Client: The target is the flagellar FliJ protein from Halolactibacillus: MTNVHAFEKILTHQENLKNEAQLEYKSAVSAFETVAEELYQLLKQKETIEEKYQQTLHSSGSVTTLMTHHTYLQQLKQRILHVEANVSEKRVIMENKRSELTDQHVEVKKFEKIIDRKWEVIKNKEKENENKMLDEASIRQYFNHGER

The starting minibinder is: MMSEAEIIRIAIRLIRGAASDPPDPPPDHNEIIRMLIRNLERLLRELKKGDASPAVVAAVRAAIQILRDTINA

Here is the predicted structure of the unmutated complex.
């Protein structure tokens, strides 16, 4: 009976599921990084335009320049709101994939323990059989040396 | 006074840094990570008091979780 081999096949399957979940988690982390980087770039653009707006106010700049900066800032704020929602969404997805990976890791550990216990039983039976064979060999060796 | 842009950049750098596990970390590596986590948790509490955007809060939470995973690896 290859009962241990059947459990080893199940473990290999569980390891593959864990590896798939790990790839999905890493992909979700990368997606979060991408959207977070986009948000960073937009926030830096906003800071730059806000500085130019203040410089124009202090240097007697034209009303047309001020209105142009203000219009662009409003457009930028709307883009930022959209990307902020995306960042929050990707974080939730990332956390969900992390939870799925944790669940798969637990399943792999369960089957590893089952297989370890089954190998211990086999190992103990082999040790028991080896001791029986050593006992038999020792008896024969004793009788052979004594008969001469 | 750390701007929202700087907070996001710090979070991204911490996430990227945690993904690049050094093959032979220094002896105080985990202690440094725990210190970073404590400081980020303090920052997170201040961000919630100040009604910081949910995206900034999400980035800090992501960084904290990834750093915790680094210690437990």
């Amino acid at each position: 009976m290859t009962n241990v081999h059947a459990f080893e096949k199940i473990l290999t399957h569980q390891e593959n599921l864990k590896n798939e979940a790990q790839l999905e988690y890493k992909s979700a982390v990368s997606a979060f990084e991408t959207v977070a980087e986009e948000l960073y770039q937009l926030l830096k653009q906003k800071e730059t335009i806000e500085e130019k707006y203040q410089q124009t106010l202090h240097s007697s700049g034209s009303v047309t320049t001020l209105m142009t900066h203000h219009t662009y800032l409003q457009q930028l704020k709307q883009r930022i709101l959209h990307v902020e929602a995306n960042v929050s969404e990707k974080r939730v997805i990332m956390e969900n994939k992390r939870s799925e990976l944790t669940d798969q890791h637990v399943e792999v550990k369960k089957f590893e323990k089952i297989i370890d216990r089954k190998w211990e039983v086999i190992k103990n039976k082999e040790k028991e059989n080896e001791n029986k064979m050593l006992d038999e060999a020792s008896i024969r060796q004793y009788f052979n040396h004594g008969e001469r | 006074m750390m701007s929202e842009a700087e907070i996001i950049r710090i979070a991204i750098r911490l996430i990227r840094g945690a993904a690049s596990d050094p093959p032979d970390p220094p002896p105080d590596h985990n202690e440094i990570i725990r210190m970073l986590i404590r400081n980020l948790e303090r920052l997170l509490r201040e961000l919630k008091k100040g009604d910081a955007s949910p995206a900034v809060v999400a980035a800090v939470r992501a960084a904290i979780q990834i750093l915790r995973d680094t210690i437990n690896a």

Consultant: All the structures and binding outcomes we discuss are computed, and none is measured.

Client: The first trial is I8->A in binder helix 1, where the isoleucine rests against the target's A36, L39 and Y40. What happens?

Consultant: Predicted affinity falls sharply, and no reliable binding pose emerges. Alanine is probably too small to cover that hydrophobic patch. The starting design remains the parent, the best design so far on which each trial builds.

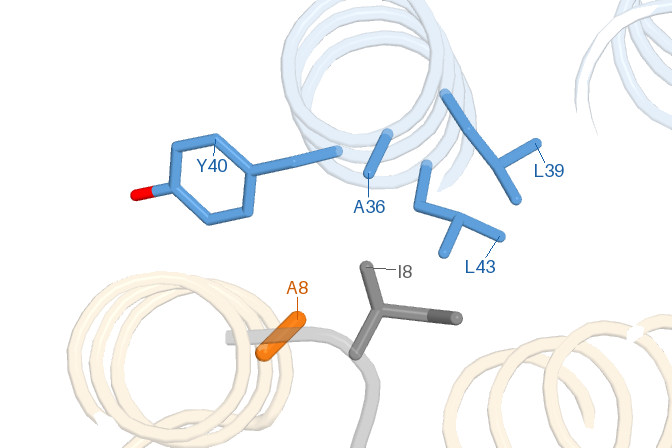
I8->A is shown with the old side chain in gray, the new one in orange, and target residues A36, L39, Y40 and L43 in blue. The close-ups each come from a single predicted structure, whose polar contacts are dashed; the text counts only contacts that most of the models share.

Client: What about A59->I with Q65->E in helix 3? A59 only grazes target F32, while Q65 lies against target R98.

Consultant: The pair ranks far better and becomes the parent. I59 reaches the target's F32, A36 and V87, and E65 forms a salt bridge with R98. Added hydrophobic burial and charge pairing could both help, but this trial cannot separate them.

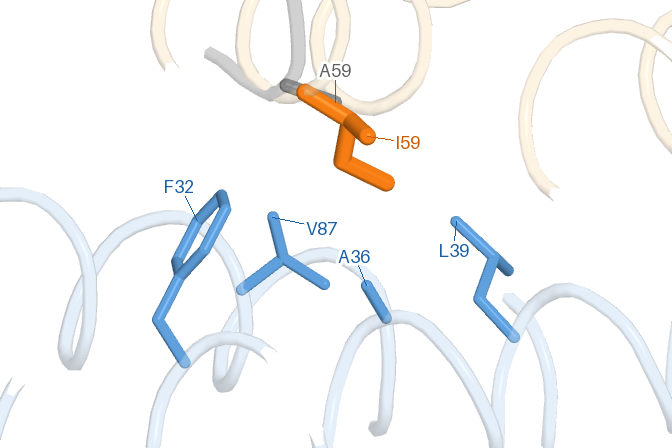
A59->I is shown with target F32, A36, L39 and V87.

Client: In helix 1, I12 contacts target A36 and E37. How does I12->V fare?

Consultant: It ranks about the same, so the parent stays. Valine keeps the A36 contact and gives up E37, suggesting that isoleucine's extra carbon adds little here.

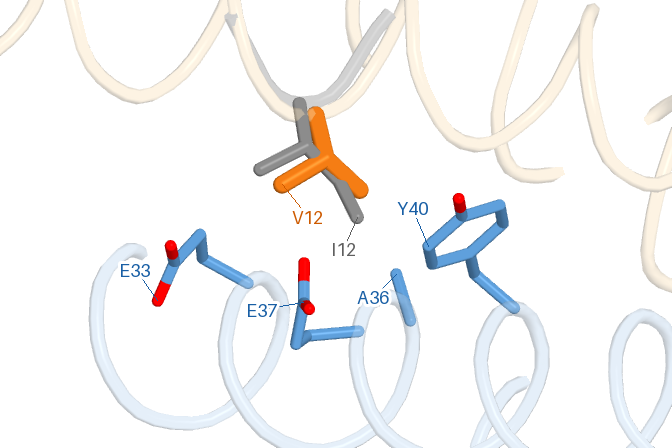
I12->V is shown with target E33, A36, E37 and Y40.

Client: Binder I59 sits against target F32, A36 and V87. What does I59->F do?

Consultant: It is computed to be strongly unfavorable and is dropped. The binder has no dependable placement, probably because the rigid ring cannot fit the space that accommodates isoleucine.

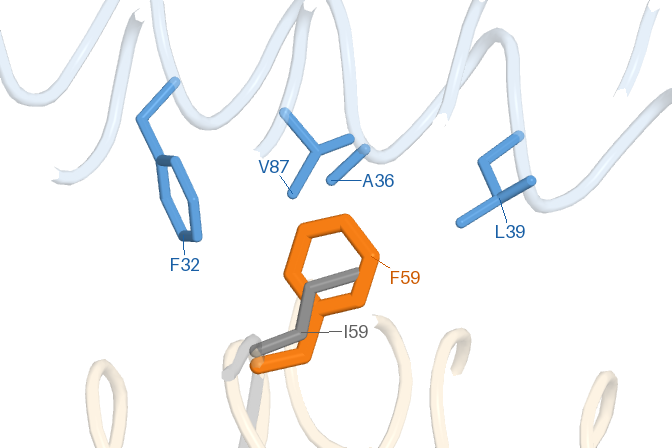
I59->F appears beside target F32, A36, L39 and V87.

Client: Next come R16->H in helix 1 and E65->D in helix 3. R16 makes salt bridges with target E33 and E37, and E65 makes one with target R98.

Consultant: Predicted affinity is little changed, and neither is kept. H16 hydrogen-bonds to E33, while D65 retains the R98 bridge but lies near the target's like-charged E95. Binder I15 and R61 gain packing against target F32 and R91, respectively, so gains may offset losses.

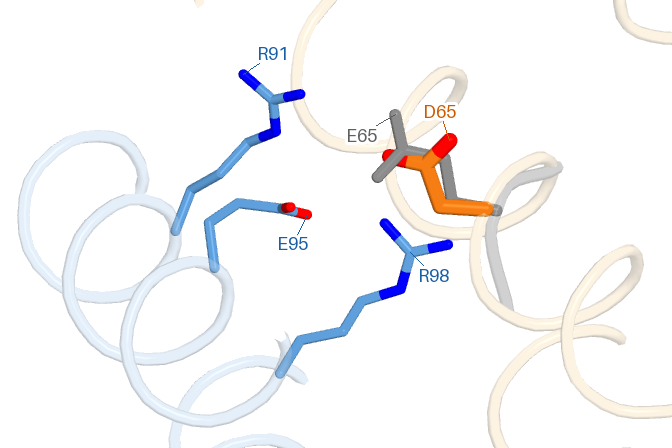
E65->D is shown with target R91, E95 and R98.

Client: S3, in the loop before helix 1, hydrogen-bonds to target E47. What about S3->T?

Consultant: It ranks level with the parent, which stays. Threonine preserves the hydrogen bond and adds packing against E47, apparently too little to matter.

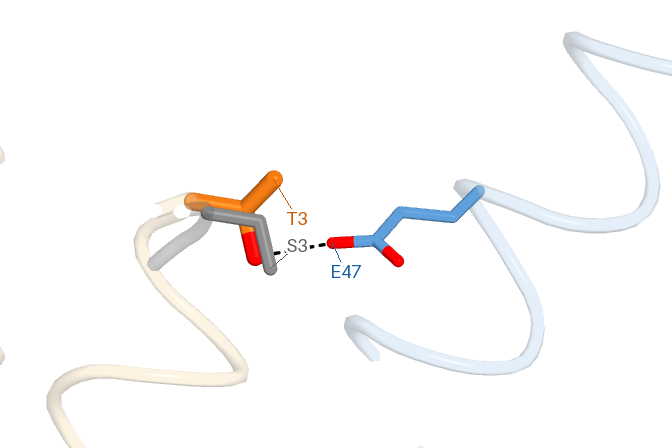
S3->T appears beside target E47.

Client: And S3->R, replacing that same hydrogen-bonding serine?

Consultant: The substitution is computed to be neutral and is not kept. Arginine forms salt bridges with target E47 and E51. The cost of desolvating and restraining a long charged side chain may cancel their benefit.

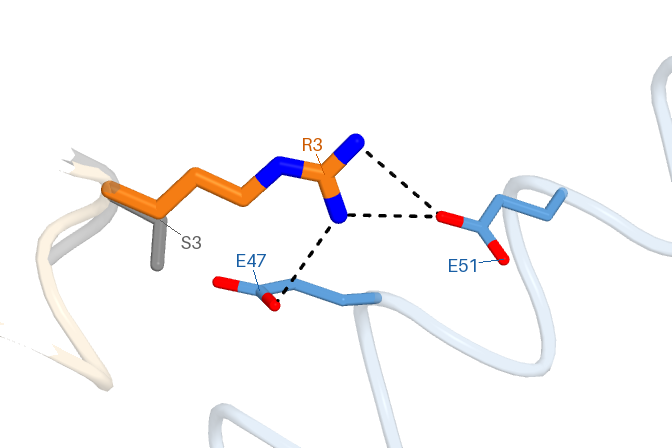
S3->R is shown with target E47 and E51.

Client: In helix 3, A58->V comes with I59->V. A58 only brushes target F32 and R91, whereas I59 contacts target F32, A36 and V87.

Consultant: This variant is predicted to bind about as well as the parent, which stays. V58 packs against F32, V87 and R91, while V59 keeps only F32. Growth at one position may compensate for shrinkage at its neighbor.

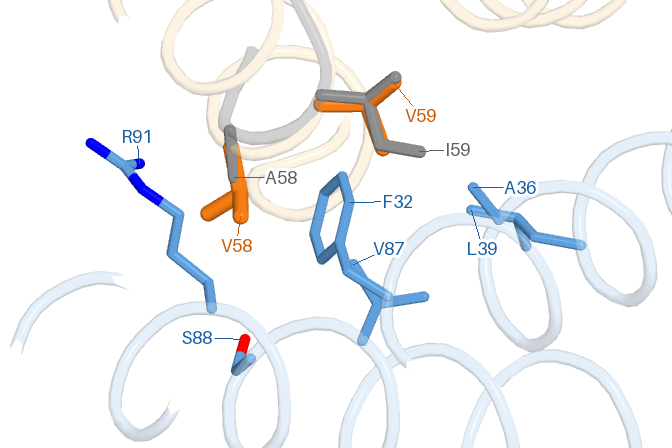
A58->V and I59->V appear with target F32, A36, L39, V87, S88 and R91.

Client: Further along helix 3, D69 hydrogen-bonds to target Y25 and forms a salt bridge with target R98. What does D69->E do?

Consultant: Predicted affinity holds steady, and D69 stays. Glutamate keeps both interactions and adds packing against both partners, so the site seems to accept either length.

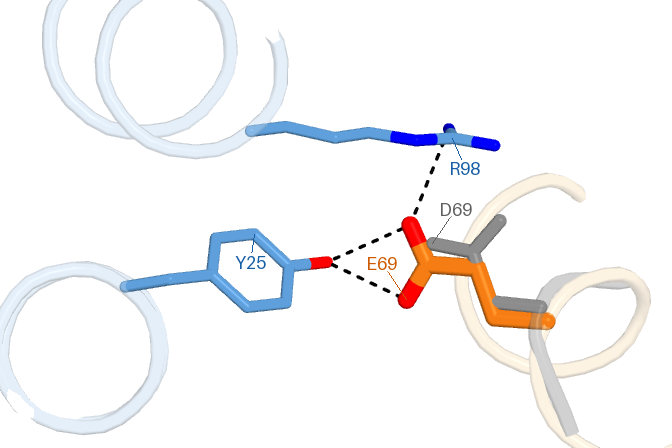
D69->E is shown with target Y25 and R98.

Client: And D69->Q, which removes the charge facing those two target residues?

Consultant: That also ranks about the same and is not carried forward. Glutamine lies against R98 without the salt bridge or the Y25 hydrogen bond. Those bonds may contribute little overall, or new packing by binder I15 and R61 may compensate.

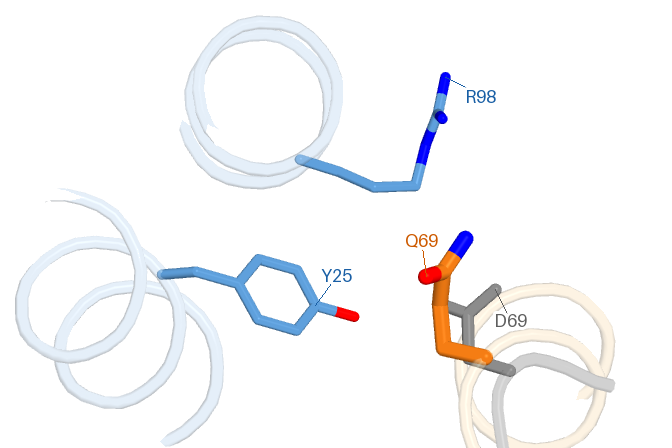
D69->Q appears beside target Y25 and R98.

Client: What about I8->E with I15->Y in helix 1? I8 rests on target L39 and Y40, and I15 scarcely reaches target V29 and F32.

Consultant: The pair ranks far worse and is discarded. With no trustworthy pose, there are no new contacts to interpret. Placing a charge against the hydrophobic patch is a plausible cause, given the I8->A result, but the bulky tyrosine could also contribute.

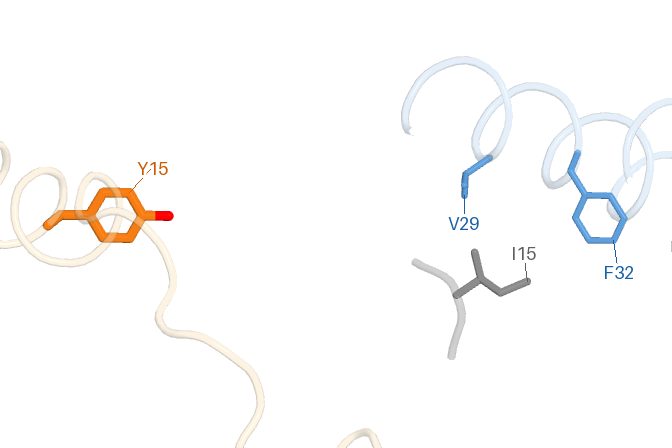
I15->Y, laid onto the parent's pose, is shown with target V29 and F32.

Client: What about I8->L alone, at that same contact with target L39 and Y40?

Consultant: Predicted affinity rises, and this becomes the parent. Leucine touches the same two residues. Binder E4 gains contact with target L43, and binder I15 with target F32, while binder A5, I12 and A55 lose some packing. The contacts do not clearly explain the gain, though leucine's different branching may let the helix settle more comfortably.

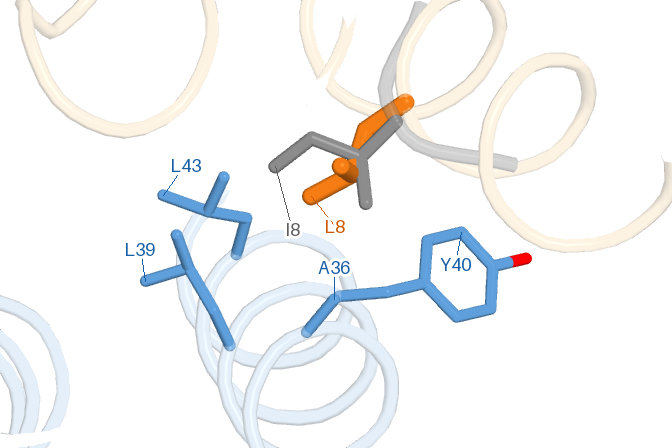
I8->L is shown with target A36, L39, Y40 and L43.

Client: Early in helix 1, E4 now touches target L43, and A5 touches target Y40. How do E4->D and A5->V fare together?

Consultant: They are computed to be neutral, so the parent stays. V5 spreads across the target's Y40, L43, K44 and E47, but D4 has no stable contact. Binder L8 loses target L39, and binder S3 and S53 lose their hydrogen bonds, which may cancel the added packing.

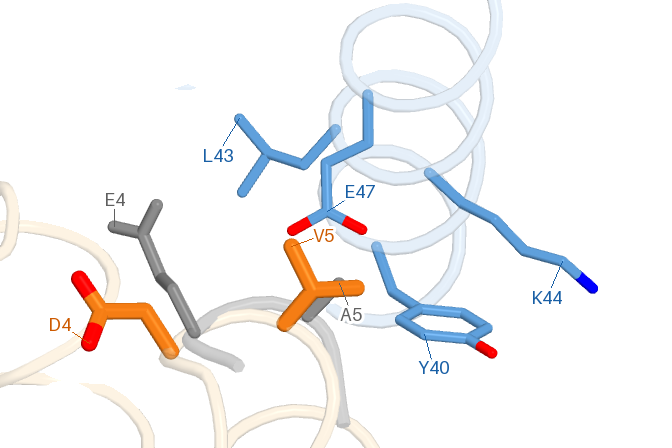
E4->D and A5->V appear with target Y40, L43, K44 and E47.

Client: S53, in the loop before helix 3, hydrogen-bonds to target E84. What does S53->N do?

Consultant: The ranking hardly moves, and serine stays. Asparagine also hydrogen-bonds to E84, so either polar side chain seems adequate.

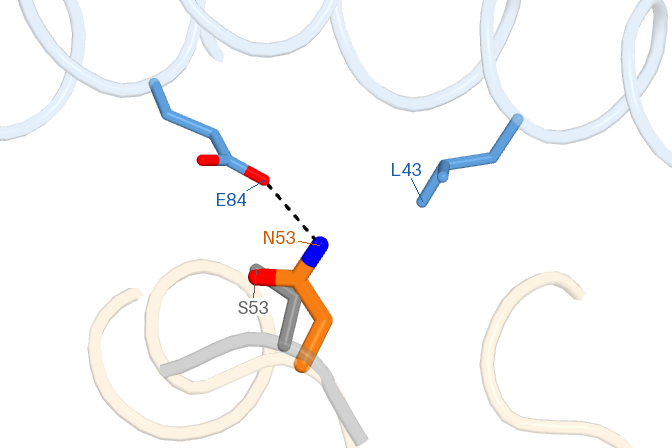
S53->N is shown with target L43 and E84.

Client: In helix 3, I66->V comes with D69->N. I66 contacts target V29, and D69 bonds with target Y25 and R98.

Consultant: This variant is predicted to bind worse and is dropped. V66 still touches V29, but N69 only skims Y25 and R98, and binder E65 also loses its R98 salt bridge. Since D69->Q is tolerated in the earlier parent, losing both bridges may be what matters, although the smaller valine could share the blame.

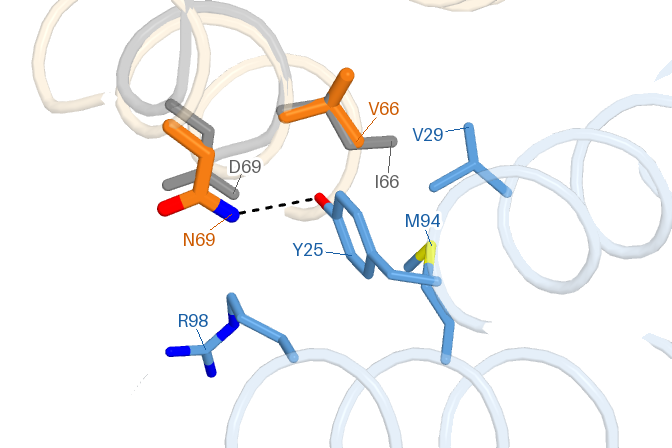
I66->V and D69->N appear with target Y25, V29, M94 and R98.

Client: A73, at the binder's C-terminus, has no persistent target contact. What about A73->Q?

Consultant: Predicted affinity is essentially unchanged, and the parent stays. Glutamine finds no lasting partner either, probably because it lies too far from the target.

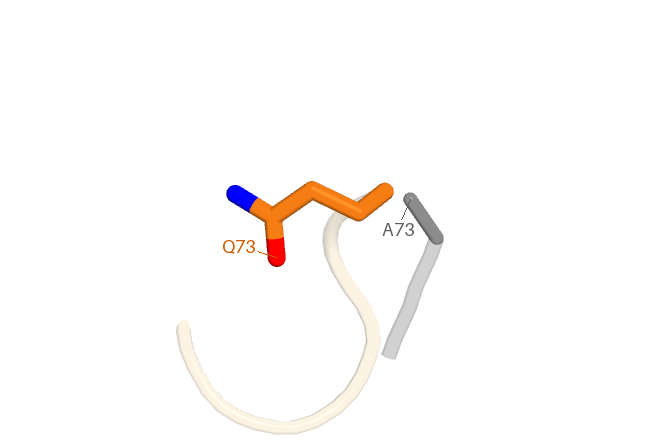
A73->Q is shown with no target residue close enough to draw.

Client: Which design is best overall?

Consultant: The one carrying A59->I, Q65->E and I8->L, which ranks far better than the start and has a confidently predicted interface: MMSEAEILRIAIRLIRGAASDPPDPPPDHNEIIRMLIRNLERLLRELKKGDASPAVVAIVRAAIEILRDTINA

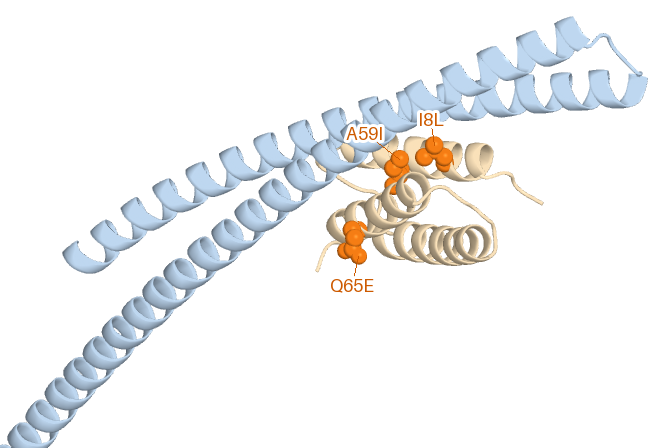
The final complex is shown with the target in pale blue, the binder in pale orange, and side chains that differ from the start as orange spheres.

Client: So what does this target want from a binder?

Consultant: The predictions favor medium-sized aliphatic side chains at two binder positions. Position 8 covers target L39 and Y40, with leucine preferred over isoleucine. Isoleucine at 59 fits against target F32, A36 and V87, though its computed gain comes paired with Q65->E. Binder A5, R9, I12, I15, A62 and I66 extend the packing along the target helix from V29 to Y40.

Around that core, the predictions favor keeping an acidic partner for target R98, supplied by binder positions 65 and 69. The polar contacts from binder positions 3, 16 and 53 to the target's glutamates tolerate the alternatives tried, and extra salt bridges from position 3 bring no computed gain.

The predictions argue against alanine at 8 and phenylalanine at 59. Less certainly, because the evidence comes from paired substitutions, they also disfavor a negative charge at 8, tyrosine at 15, and leaving target R98 without a salt bridge.